Scientist: A tryptophan sits on a strand of our target, UDP-glucose 4-epimerase from Burkholderiaceae, at a site made of strands and helices. The binder is an 85-residue miniprotein.

The target is: MTLNGHIDATGWSVDARTSPTPEGGFSCEIVVAHEAAQQRTTHTFVHHRTFKTEHEALLEGLREGMVWVDLRHRHAFDM

The starting binder is: NAHRKPPENGRRIARIELQDEGTGLRTIIDIYEDGPDADIFFFFMGRQVKAESVPLDNLFRVRRRAFELARALFLQLTREYLASQ

A model of the two together, with the target as the first chain:
Amino acid sequence: MTLNGHIDATGWSVDARTSPTPEGGFSCEIVVAHEAAQQRTTHTFVHHRTFKTEHEALLEGLREGMVWVDLRHRHAFDM
Amino acid sequence: NAHRKPPENGRRIARIELQDEGTGLRTIIDIYEDGPDADIFFFFMGRQVKAESVPLDNLFRVRRRAFELARALFLQLTREYLASQ
């Protein structure tokens, strides 16, 4: 059983997919894509926590992806 | 403002899609720009279940509000659906 989440916005997207862990909880893999300098780039990572439920794993995974996008946006302005 | 349907000619600035592959349950949240506001529409299994407007003064705040709405409603509606089977 797998939950999937997708956020589509101008210039970027976040995909999140849950998986069960051997320890009995759930993990979330996150793929952030964005367009910069005429190129689409992606970043893949796993949420640093595991969760008791699939729903929490999915929703926290999507939140982490949005945080990543927000930090990248701020970094570009600070430079 | 009164509750309303998504604008036919509105500018959608984001869409959040949540899907449970095992049950087929699907939630969509669309966010539209509406002048100084962002209008957020929540759909569960293709039916609009909520609409909300927030100031479009900060994209992070708009996305956070839409995500918290998605979190609350997705968890509630999924739980209710599964309990009814």

Colleague: Every structure and binding effect here is computed, and none is measured in a laboratory.

Scientist: Binder Ile16, on the first strand, rests against target Ile7. Does Ile16→Glu loosen the hold?

Colleague: Yes, the predicted hold is far weaker, and no reliable pose emerges. Burying a charge against that hydrophobic side chain is probably costly.

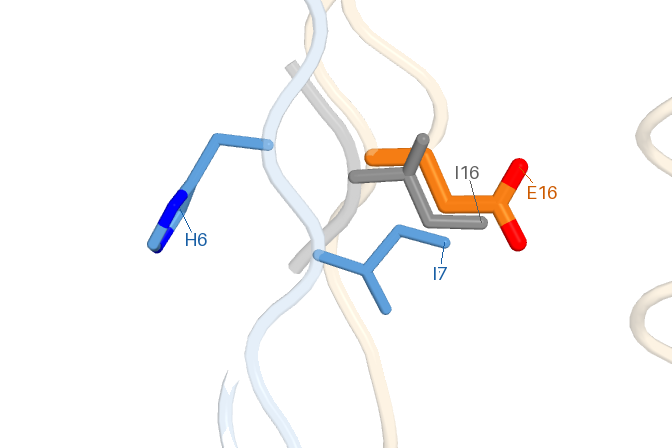
Ile16→Glu by target His6 and Ile7, with the old side chain gray, the new orange and target residues blue. Dashes in these pictures mark polar contacts in a single prediction; some don't hold up in repeat predictions, and the text doesn't count them.

Scientist: Binder Arg63, on the helix, touches that tryptophan, target Trp12. Does Arg63→Ile improve binding?

Colleague: Yes, predicted binding improves, making this the running best. Isoleucine touches target Trp12 and Met66, a greasy patch that likely prefers an uncharged partner.

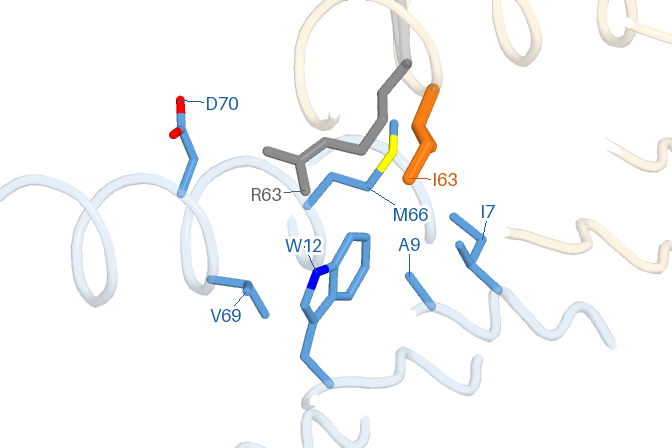
Arg63→Ile near target Trp12 and Met66.

Scientist: Binder Gln19 pairs its backbone with target Asn4. Does Gln19→His compromise recognition?

Colleague: No, modelled recognition is about the same, so glutamine stays. The hydrogen bond persists, presumably because it needs no particular side chain.

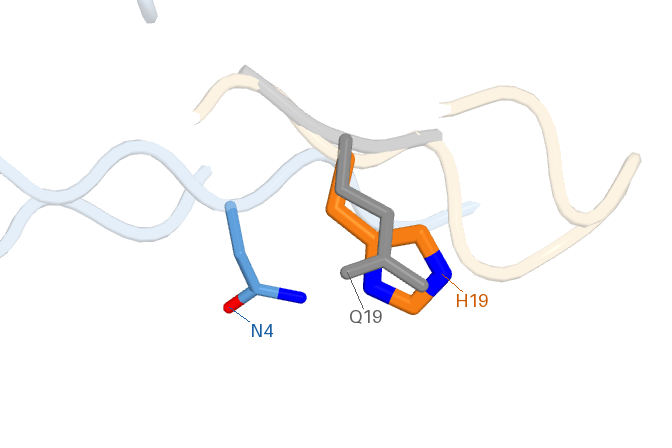
Gln19→His beside target Asn4.

Scientist: Binder Ile63 meets target Trp12 and Met66. Summarise the consequence of Ile63→Leu.

Colleague: Enhanced predicted binding, and a new running best. Leucine keeps both partners, and binder Leu18 reaches target Leu58. Binder Ala14 loses its packing with target Ala9, and binder Glu68 its salt bridge to target Arg63. Leucine's shape may seat the helix better.

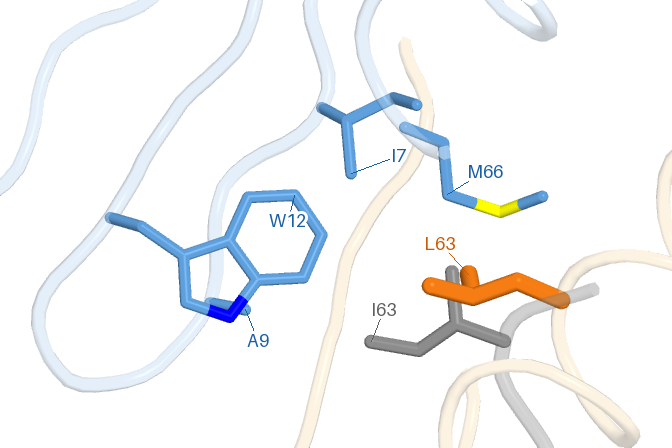
Ile63→Leu near target Trp12 and Met66.

Scientist: On the strand, binder Asp20 lies against target Leu3. Weaker or stronger with Asp20→Leu?

Colleague: Far weaker, by prediction. Leucine adds target Met1, but the pose shifts: binder Leu18 leaves target Leu58, and binder Phe60 leaves target Trp12 and Val69. Those losses probably outweigh the gains.

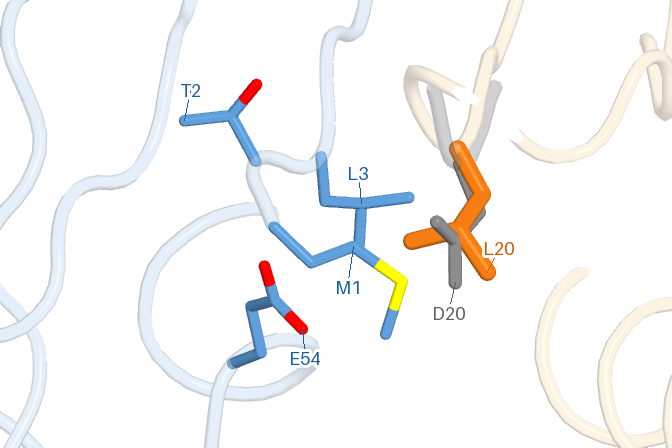
Asp20→Leu beside target Met1 and Leu3.

Scientist: Binder Leu18 touches target Leu58, and binder Leu63 touches target Trp12 and Met66. The binder's helical Arg71 meets target Leu59 and forms a salt bridge with target Glu60. Does combining Leu18→Val, Leu63→Tyr and Arg71→Asn gain or lose affinity?

Colleague: It loses much of its predicted affinity. The packing partners remain, but the salt bridge goes. That loss or tyrosine's bulk could matter, though the swaps cannot be separated.

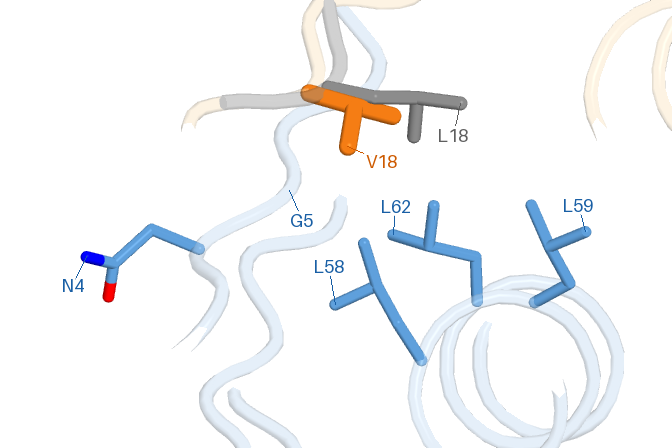
Leu18→Val near target Leu58 and Leu62.

Scientist: On the helix, binder Phe67 contacts target Ile7, Leu62, Arg63 and Met66. Does Phe67→Leu reduce the hold?

Colleague: No, the computed hold becomes firmer, and this candidate is the running best. Leucine keeps only target Leu62, but binder Leu63 gains target Ile7, and binder Arg71 no longer sits near the like-charged target Arg63. A smaller side chain may let the helix settle.

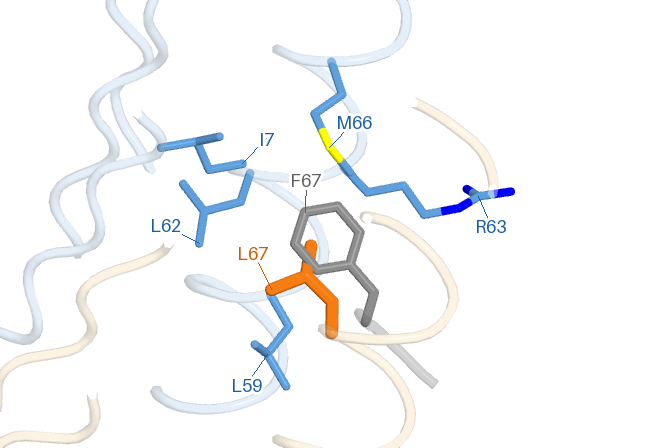
Phe67→Leu among target Leu62, Arg63 and Met66.

Scientist: Further along the helix, binder Leu75 touches target His55. Does Leu75→Pro improve binding?

Colleague: No, it is predicted to be roughly neutral, so leucine stays. Proline keeps that contact, and binder Leu67 picks up target Arg63. Proline usually strains helices, but seems tolerated here.

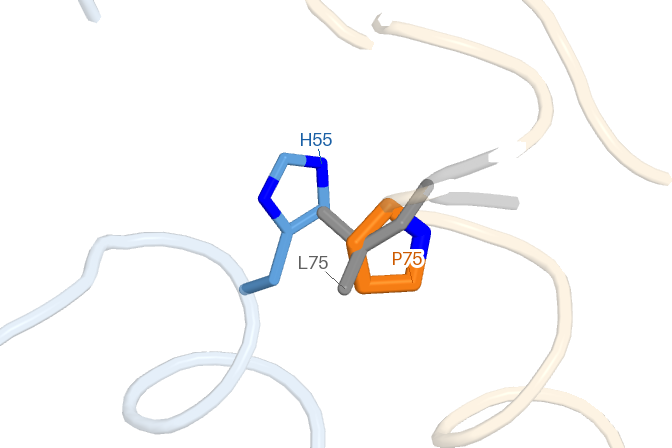
Leu75→Pro beside target His55.

Scientist: Binder Leu63 now nestles among target Ile7, Trp12 and Met66. Does Leu63→Phe compromise recognition?

Colleague: Yes, predicted recognition suffers. The ring keeps the same partners, so the contacts don't explain it, though crowding is possible.

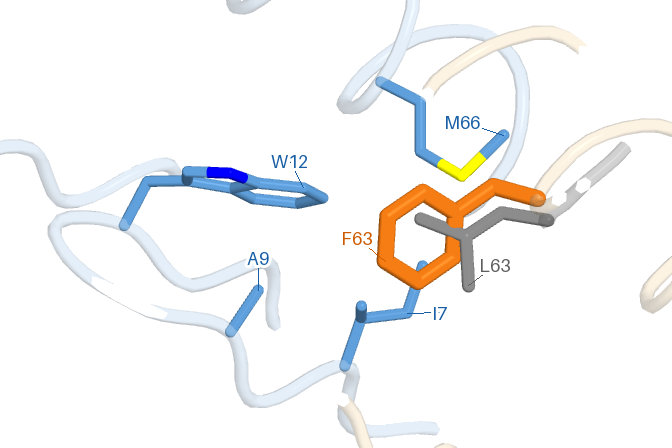
Leu63→Phe among target Ile7, Trp12 and Met66.

Scientist: Binder Glu17 shares a backbone hydrogen bond with target His6. What is the consequence of Glu17→Arg?

Colleague: Essentially unaltered predicted binding, so it isn't kept. Arginine retains the bond and leans on target His6, while binder Glu21 loses its salt bridge to target Arg17. The changes may cancel.

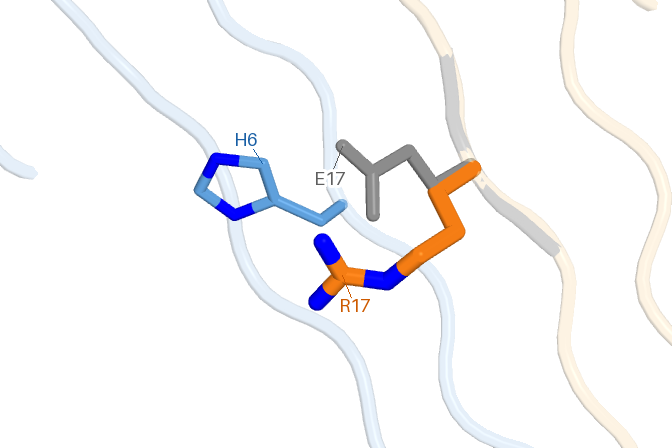
Glu17→Arg beside target His6.

Scientist: Binder Ile13 grazes target Asp8, Ala9 and Thr10, and the binder's loop residue Asp57 has no steady partner. Its helical Phe60 lies against target Trp12, Val69, Asp70 and His73. Weaker or stronger with Ile13→Arg, Asp57→Ala and Phe60→Arg?

Colleague: Weaker, as modelled. In a shifted pose, binder Arg60 pairs with target Glu60 and touches target Met79, binder Arg13 meets target Phe77, and binder Ala57 stays free. Losing the aromatic anchor is one plausible cause.

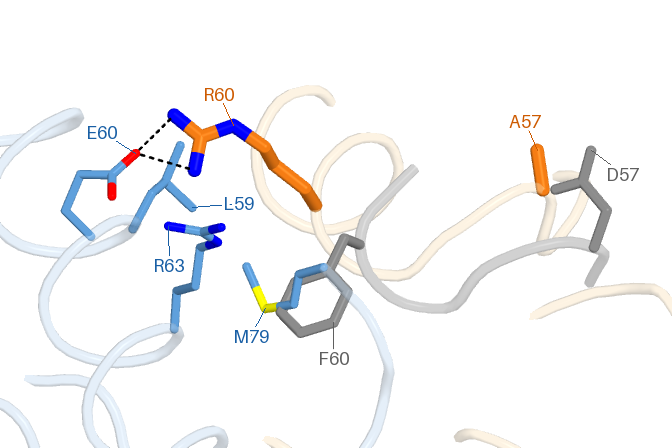
Phe60→Arg and Asp57→Ala with target Glu60 and Met79, the old binder laid onto the new pose.

Scientist: From those same contacts at binder Ile13, Glu17 and Phe60, do Ile13→Ser, Glu17→Arg and Phe60→Arg together gain or lose affinity?

Colleague: They lose predicted affinity. The binder moves, and its Arg60 forms salt bridges with target Glu56 and Glu60. Binder Ser13 only skims the target, while binder Arg17 adds a hydrogen bond to target His6. Suspicion again falls on removing the ring, though that swap is never isolated.

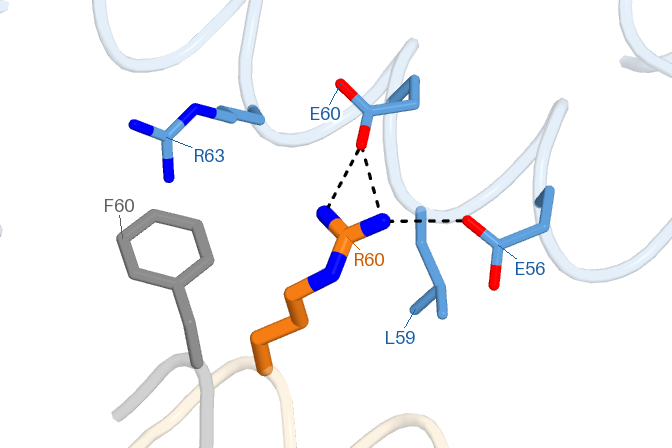
Phe60→Arg with target Glu56 and Glu60, the old binder laid onto the new pose.

Scientist: Binder Ala14 brushes target Asp8 and Ala9, binder Asp20 touches target Met1 and Leu3, and binder Leu67 meets target Leu62. Do Ala14→Tyr, Asp20→Val and Leu67→Ile reduce the hold?

Colleague: Yes, the expected hold falls sharply. Tyrosine reaches target Ala9, Trp12 and Met66, valine keeps aspartate's partners, and isoleucine moves to target His55 and Leu59. The pose shifts and binder Phe60 loses target Trp12, perhaps displaced by tyrosine.

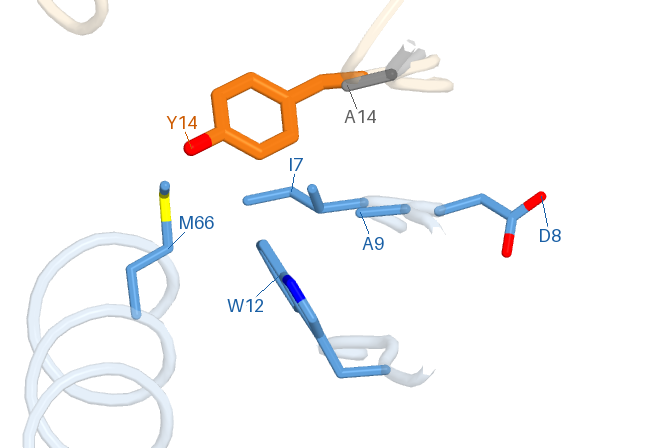
Ala14→Tyr near target Ala9, Trp12 and Met66.

Scientist: In a loop, binder Glu21 bonds with target Thr2, Asn4 and Arg17. Binder Arg64 sits against target Arg63, and binder Leu75 against target His55. Do Glu21→Asn, Arg64→Phe and Leu75→Trp improve binding?

Colleague: No, predicted binding worsens. Asparagine holds only target Thr2, phenylalanine finds target Leu59, and tryptophan has no steady contact. The pose shifts, taking binder Phe60 off target Trp12, which may outweigh any relief of charge repulsion.

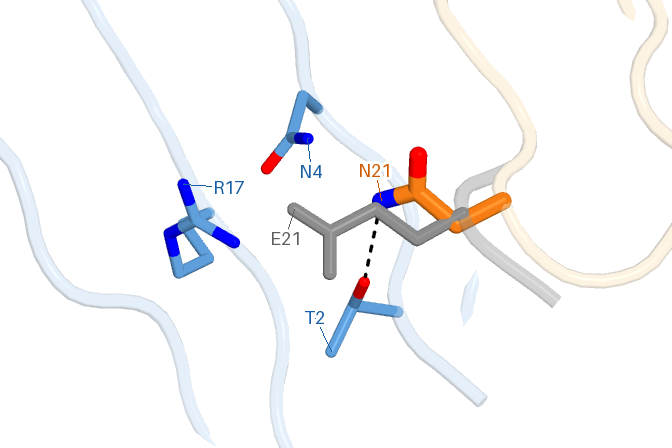
Glu21→Asn near target Thr2, Asn4 and Arg17.

Scientist: Binder Ile13 and Ala14 skim the target around Ala9, while the binder's helical Leu59 grazes target Ala9 and Trp12. Do Ile13→Val, Ala14→Ile and Leu59→Val compromise recognition?

Colleague: Yes, computed recognition is compromised. The new side chains make only glancing contact, yet the binder shifts, its Leu18 leaving target Leu58 and its Phe60 leaving target Trp12. Extra bulk at binder position 14 might contribute.

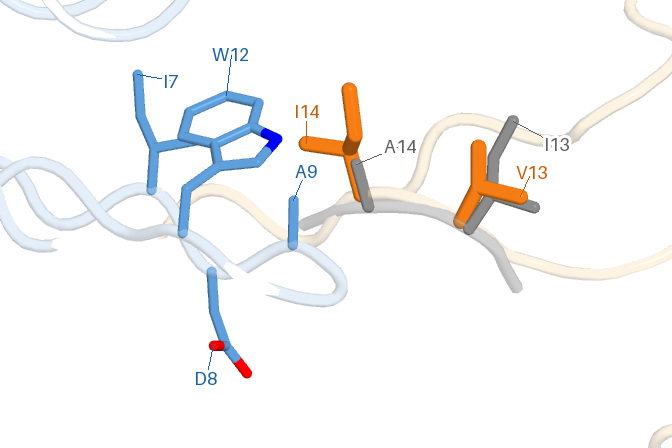
Ile13→Val and Ala14→Ile near target Asp8, Ala9 and Trp12.

Scientist: Binder Ile16, Leu18 and Leu75 touch target Ile7, Leu58 and His55 respectively. Summarise the effect of Ile16→Gln, Leu18→Glu and Leu75→His.

Colleague: Greatly reduced predicted binding, with no dependable pose. Making the strand's hydrophobic face polar is the likely reason, consistent with Ile16→Glu.

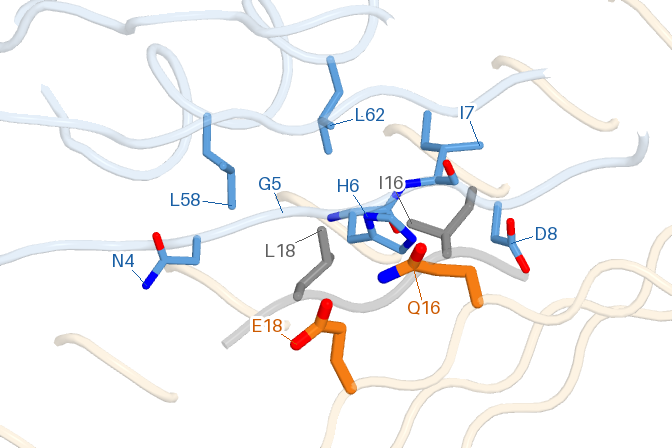
Ile16→Gln and Leu18→Glu near target Ile7 and Leu58, the candidate laid onto the earlier design's pose.

Scientist: Binder Gln19 pairs with target Asn4, and binder Phe74 and Leu75 both rest on target His55. Weaker or stronger with Gln19→Phe, Phe74→Gly and Leu75→Pro?

Colleague: Stronger in the prediction, so all three enter the running best. Phenylalanine keeps the backbone bond, and proline stays on target His55, which glycine scarcely reaches. Binder Leu67 gains target Arg63, while binder Glu21 loses its packing against target Asn4. These contacts don't clearly explain the gain, and no single swap earns the credit.

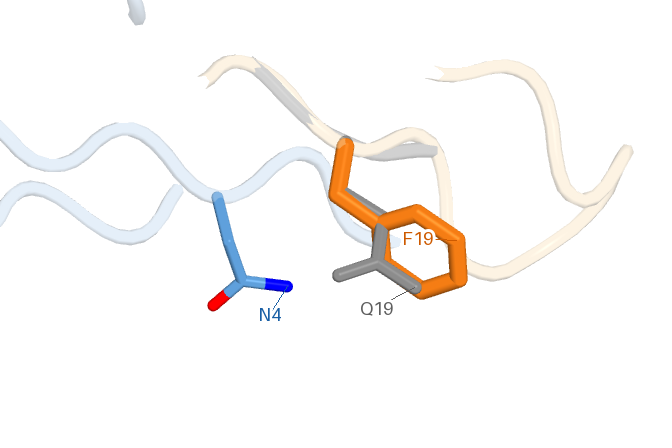
Gln19→Phe beside target Asn4.

Scientist: Binder Ile13 still grazes target Asp8, Ala9 and Thr10. Does Ile13→Val gain or lose affinity?

Colleague: Neither; predicted affinity is about unchanged, and isoleucine stays. Valine makes the same faint contacts, so trimming probably costs little.

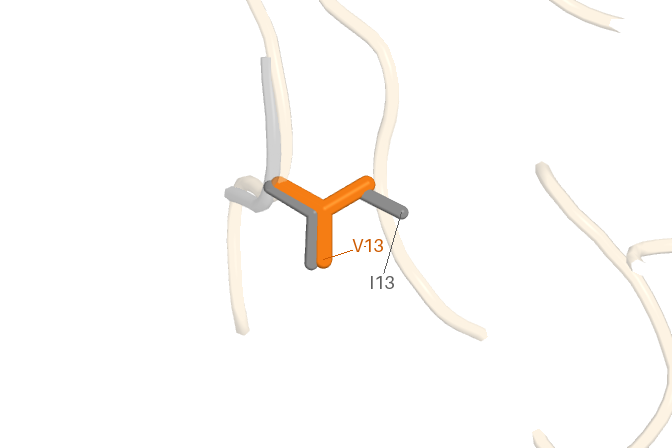
Ile13→Val, with no target residue close enough to draw.

Scientist: Which candidate is best overall?

Colleague: The one carrying Gln19→Phe, Arg63→Leu, Phe67→Leu, Phe74→Gly and Leu75→Pro. It is predicted to bind far better than the start, with a confidently modelled interface.

Its sequence is: NAHRKPPENGRRIARIELFDEGTGLRTIIDIYEDGPDADIFFFFMGRQVKAESVPLDNLFRVLRRALELARALGPQLTREYLASQ

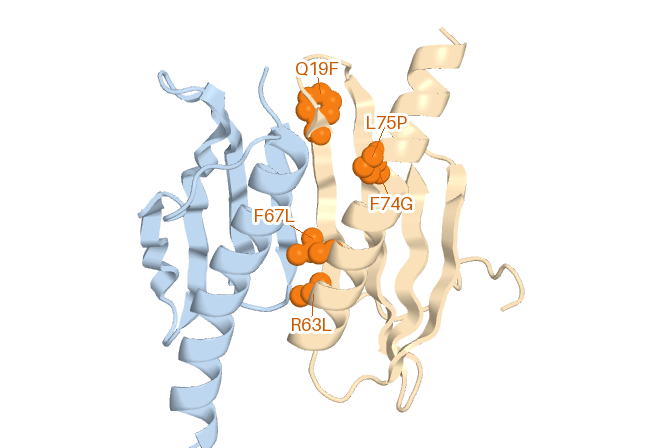
The final complex, with the target pale blue, the binder pale orange and side chains that differ from the start as orange spheres.

Scientist: What does this target want from a binder?

Colleague: The predictions favor a binder whose positions 15, 17, 19 and 21 pair through the backbone with target Asp8, His6, Asn4 and Thr2. Side chains at binder positions 17 and 19 have some freedom, while 16 and 18 are best kept hydrophobic, facing target Ile7 and Leu58.

On the binder's helix, they favor aromatic Phe60 against target Trp12 and Val69, and leucine over phenylalanine at 63 and 67, covering target Ile7, Trp12, Leu62 and Met66. Binder Arg71 supplies a positive charge for target Glu56 and Glu60.

They argue against glutamate at binder position 16 and leucine in place of binder Asp20. Less certainly, since those swaps come in groups, they disfavor bulk at 14 and arginine at 60. New contacts don't pay off in any candidate that pulls binder Phe60 away from target Trp12.